Nanobody variants against ribosomal-protein-serine N-acetyltransferase

The starting design was a nanobody (VHH) that sat with all three CDRs against a largely helical, glutamate-rich surface of its target, ribosomal-protein-serine N-acetyltransferase from Flavobacteriaceae. All structures and binding effects described here came from computation, not experiment.

Target sequence: MYNFTIRLLTVEDTEVFFELIQNNKSRLEDFFAGTIKYTQTKESTLNYCKTIESKIKQRAYYPYLIFNNEELIGFIDFKNIDWSIPKAELGAFIDINFEGKGIITKSFTTLLESVVKTHGFKKLFCRISQRNVKSIALAERCGFCLEGTITKDYRTTNGELIDLNYYGKQL

Starting nanobody: QLQLVESGGGLVQAGGSMRLSCAASRNPDFTYVGWHRQAPGKQRELVAKIILDWIDYADSVKGRFTISRDNTKNTVYLQMNSLKVEDTAVYYCAAIIKGRGSRYWGQGTQVTVSS

Numbering runs sequentially along each chain, without an antibody scheme. In CDR1, T31 and Y32 lay against the target's E15 and E12, respectively. CDR2 supplied hydrophobic side chains, with I51 on target V11, L52 on target K42, and W54 across target V11, L46 and K50. CDR3 met target E12 through I96 and R103, placed K98 near target K42, and reached the target's strand residue R7 through G101 and its loop residue E70 through G101, S102 and Y104.

1. The first mutant carried Y32→K, replacing the CDR1 tyrosine that rested on target E12. It was predicted to impair binding, and the starting design remained the running best. No reliable pose emerged. A lysine might seem a natural partner for a glutamate, but the ring's packing against the side chain was probably worth more than an opposite charge.

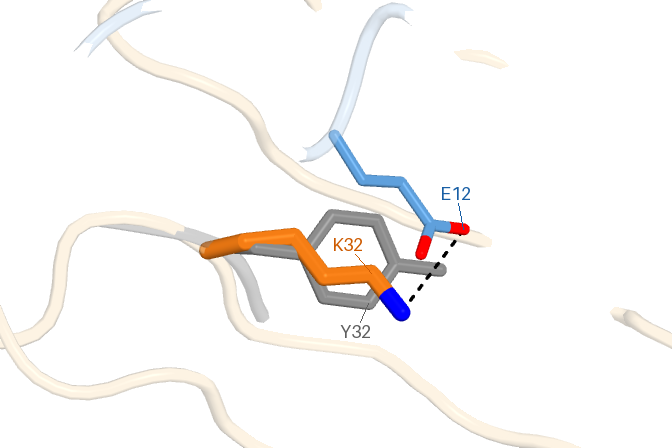
The Y32→K mutation beside target E12, with the old side chain in gray, the new one in orange and the target residue in blue. In every panel, a dashed line is a polar contact in that particular model; a bond that most other predictions lack is treated as absent in the text.

2. In CDR2, L52→Y exchanged the leucine lying against target K42 for an aromatic residue. This was predicted to improve binding greatly, and the mutant became the running best. Y52 kept the contact with target K42, added packing against target T14 and E15, and hydrogen-bonded to that glutamate. Tyrosine likely suited this mixed surface because its ring could cover the aliphatic parts of the side chains while it also offered a polar partner.

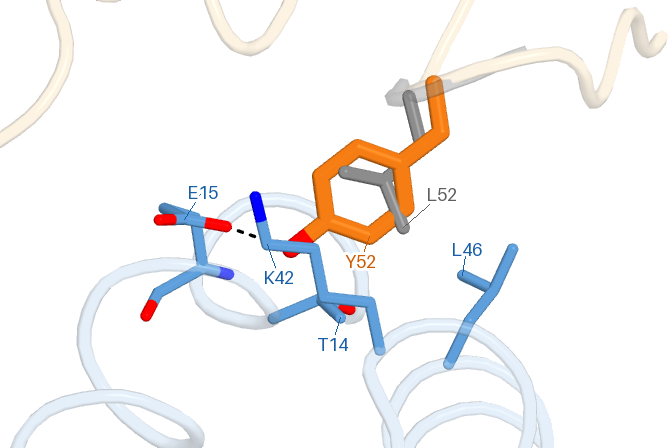
The L52→Y mutation with target T14, E15, K42 and L46.

3. Two CDR3 mutations came together, K98→H and S102→R. In the running best, K98 touched target E15 while sitting near the like charge of target K42, and S102 touched target E70. The pair was predicted to impair binding severely and was dropped. The nanobody could not be placed with confidence. Histidine may have served the acidic surface less well than lysine, or arginine may have been too bulky, but the effects could not be separated.

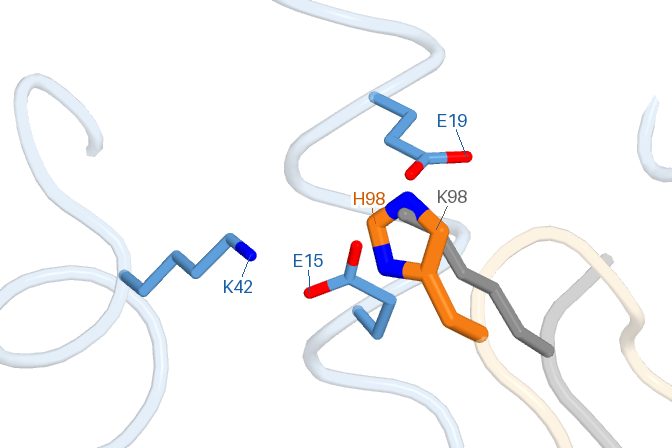
The K98→H mutation with target E15, E19 and K42.

4. Y32→W enlarged the ring on target E12, while G99→A added a methyl group to a CDR3 glycine that only grazed target V16, E70 and E71. Together they were predicted to impair binding badly, so neither was kept. There was no dependable pose to inspect. Crowding at either site was plausible, though neither mutation could be blamed individually.

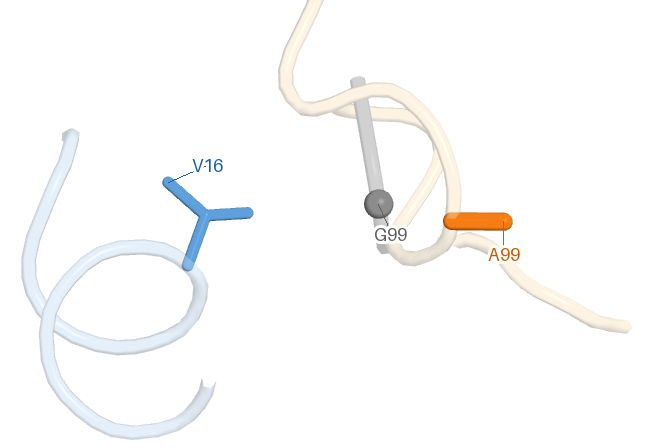
The G99→A mutation beside target V16.

5. W54→Q put a polar amide in place of the CDR2 tryptophan spanning target V11, L46 and K50. The prediction was a large impairment of binding, and tryptophan stayed. The mutant had no convincing bound arrangement. The target's valine, leucine and lysine stem formed a greasy patch that glutamine was probably too small and polar to cover.

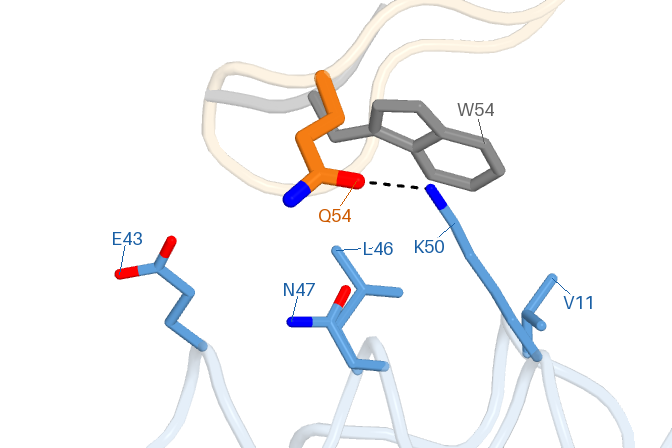
The W54→Q mutation with target V11, E43, L46, N47 and K50.

6. At the same position, W54→L offered an aliphatic side chain where the indole had met target V11, L46 and K50. This too was predicted to impair binding heavily and was set aside. Again no trustworthy pose resulted. Taken with the glutamine mutant, it suggested that hydrophobicity alone was insufficient and that the patch needed the broad, flat face of tryptophan.

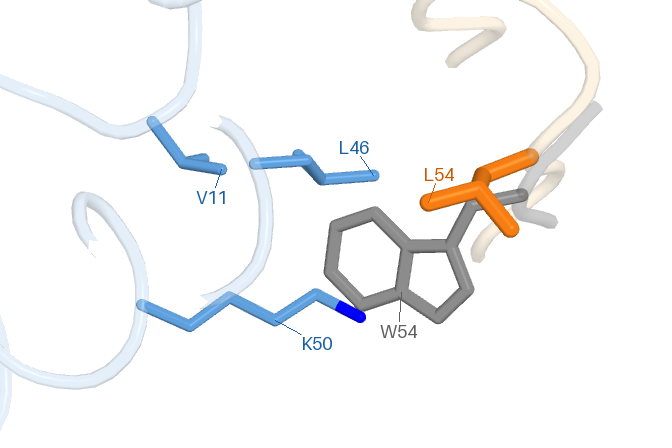
The W54→L mutation with target V11, L46 and K50.

7. G101→T gave a side chain to the CDR3 glycine whose backbone hydrogen-bonded to target R7 and to the backbone of target E70. Predicted binding was essentially unchanged, and the running best kept its glycine. T101 packed against target V16 and F67 and made a hydrogen bond to the target's E70 backbone. However, the bond to target R7 was gone, as was packing between the nanobody's R100 and target E70, so gains and losses appeared to cancel.

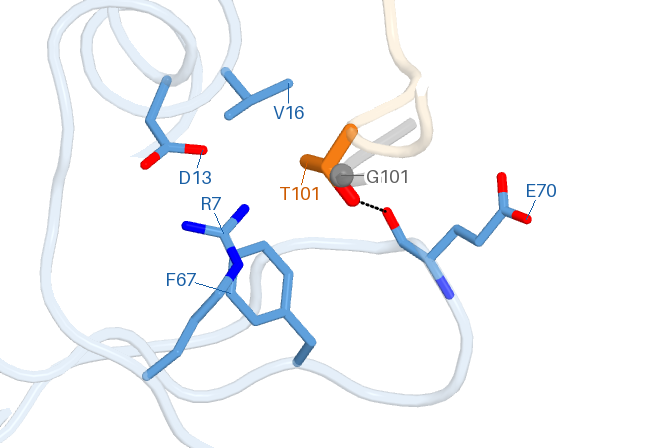
The G101→T mutation with target R7, D13, V16, F67 and E70.

8. T31→S removed a methyl group from the CDR1 residue touching target E15. The mutation was predicted to improve binding and joined Y52 in the running best. S31 lay against the same glutamate, so the contacts did not explain the gain. The smaller, unbranched side chain may simply have fitted more easily.

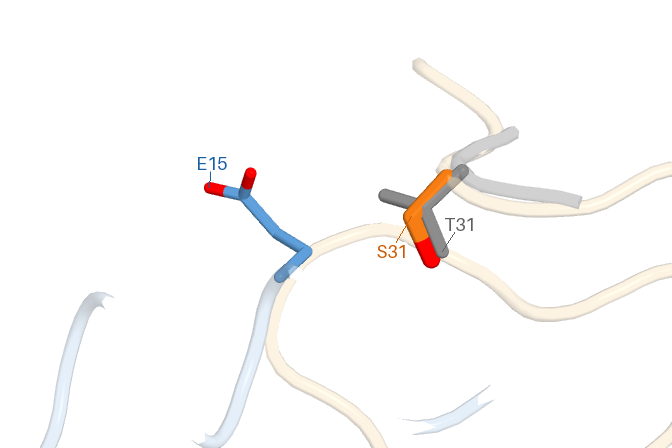
The T31→S mutation beside target E15.

9. Y32→G took away the whole side chain that leaned on target E12. Binding was predicted to be sharply impaired, and tyrosine was retained. The complex had no well-defined pose. As with lysine at this position, loss of the ring's packing was a likely cause, and glycine may also have loosened CDR1.

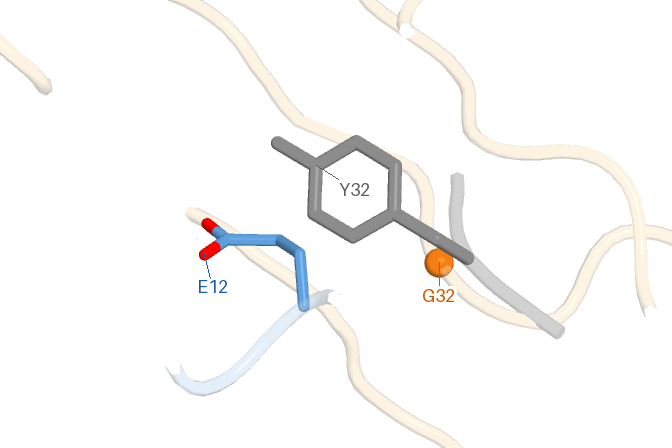
The Y32→G mutation beside target E12.

10. S31→N replaced the serine now resting on target E15 with an amide. It was predicted to impair binding strongly, leaving serine in place. No pose was secure enough to show new contacts. With serine ahead of threonine and far ahead of asparagine, the position seemed to have little spare room.

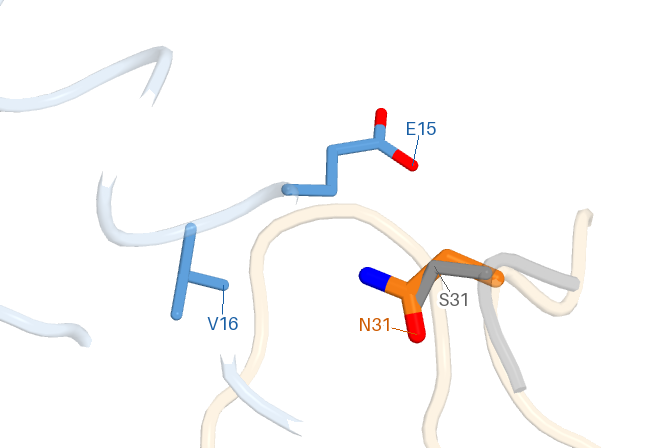
The S31→N mutation with target E15 and V16.

11. S102→N and R103→K altered neighbouring CDR3 residues, the serine touching target E70 and the arginine forming a salt bridge with target E12. The double mutant was predicted to improve binding, and both mutations were carried forward. N102 and K103 preserved those respective contacts, while in CDR2, Y52 gained packing against target L46. A small adjustment in how the nanobody sat may have helped, but neither mutation could be credited alone.

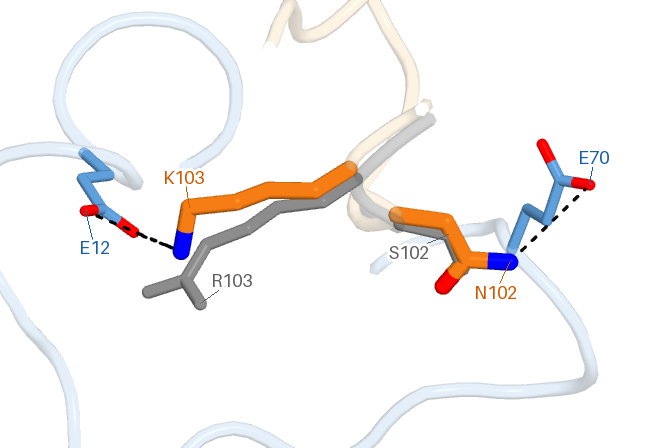
The S102→N and R103→K mutations with target E12 and E70.

12. G101→M introduced a long, flexible side chain where the glycine backbone bonded to target R7 and E70. A large impairment of binding was predicted, and the mutant was discarded. M101 packed against target F67 and E70, but the backbone hydrogen bonds disappeared. Elsewhere in the nanobody, Y52 lost its packing on target E15, K98 its salt bridge to that residue, and R100 its packing on target E70. Whereas compact threonine had kept a hydrogen bond here, methionine probably displaced the loop enough to disturb the wider interface.

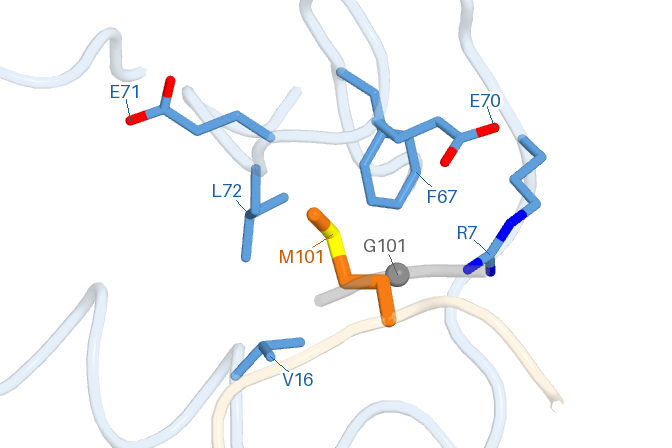
The G101→M mutation with target R7, V16, F67, E70, E71 and L72.

13. K49→Y changed a CDR2 lysine that just brushed target V11. It was predicted to leave binding about the same, so the running best stood. Y49 packed against that valine, and the nanobody also gained a hydrogen bond from Y32 to target E12, with packing of I51 on target T14 and W54 on target K42. Its Y52, however, lost contact with target T14 and L46 and the hydrogen bond to target E15. The interface seemed to have been rearranged without net benefit.

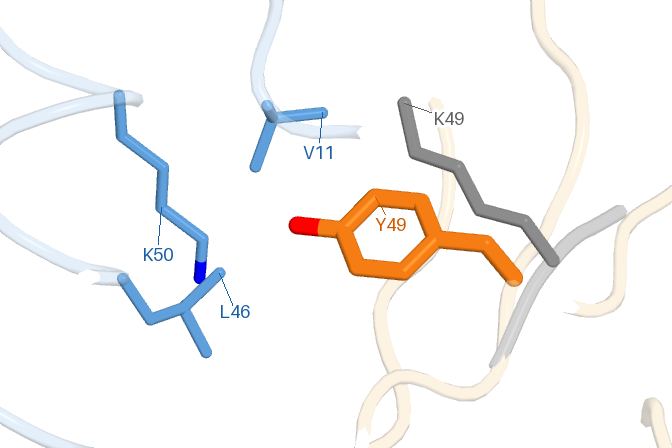
The K49→Y mutation with target V11, L46 and K50.

14. G99→I placed a branched hydrophobic residue at the CDR3 glycine that now skimmed target V16, E19 and E70. This was predicted to impair binding greatly, and glycine was kept. The mutant yielded no credible pose. The loop may have needed glycine's small size or backbone freedom, a reading consistent with the earlier alanine mutant, although that one also carried a CDR1 mutation.

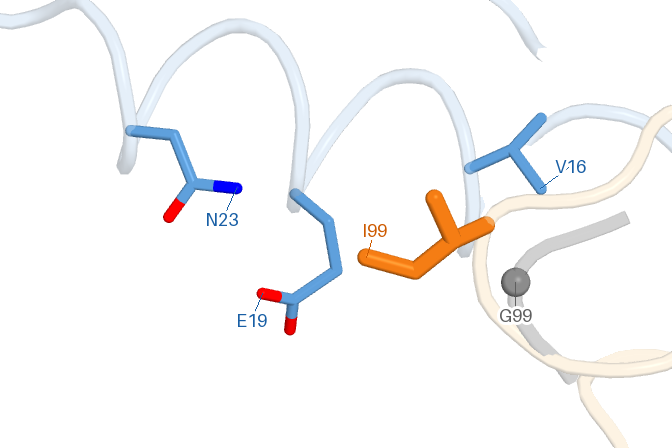
The G99→I mutation with target V16, E19 and N23.

15. I96→L shifted the branch point of a CDR3 side chain that by now made only glancing contact with target E12. Conservative as it was, the mutation was predicted to impair binding severely and was not adopted. L96 packed against target E12, while the nanobody's Y52 lost contact with target L46. These modest changes did not account for so large an effect, though isoleucine's β-branching may have supported the shape of CDR3.

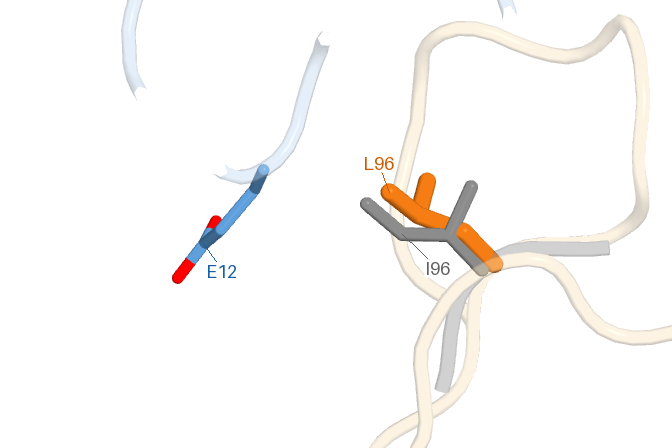
The I96→L mutation beside target E12.

The best design overall was mutant 11, which carried T31→S, L52→Y, S102→N and R103→K. It was predicted to bind far better than the starting design, with moderate confidence in the modelled interface.

Final nanobody: QLQLVESGGGLVQAGGSMRLSCAASRNPDFSYVGWHRQAPGKQRELVAKIIYDWIDYADSVKGRFTISRDNTKNTVYLQMNSLKVEDTAVYYCAAIIKGRGNKYWGQGTQVTVSS

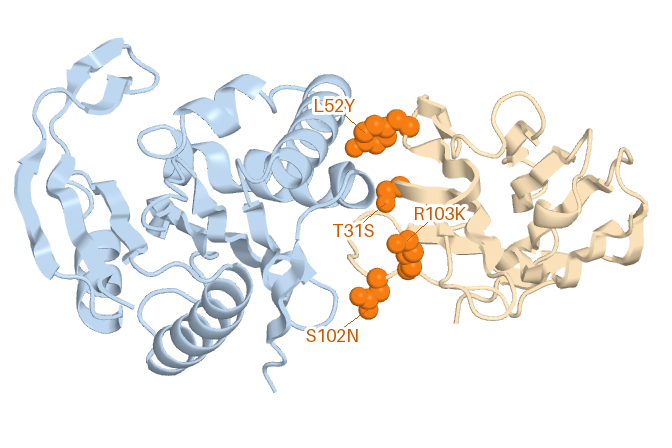
The whole final complex, with the target in pale blue, the nanobody in pale orange and the side chains that differ from the start as orange spheres.

Against this target, the predictions favored aromatic residues on the helical surface: the nanobody's W54 over target V11, L46 and K50, its Y52 across target T14, E15, K42 and L46, and its Y32 on target E12. They favored a small serine at nanobody position 31, isoleucine at 96, and N102 with K103 as a pair. In the best model, basic CDR3 residues answered the target's glutamates, with K98, R100 and K103 forming salt bridges to target E15, E70 and E12, respectively. Glycine suited nanobody position 99, and also 101, where backbone hydrogen bonds reached target R7 and E70, although threonine was tolerated there. The changes to avoid in the nanobody, by these predictions, were removing the rings at 32 or 54, putting asparagine at 31 or leucine at 96, and adding bulky hydrophobic side chains at 99 or 101.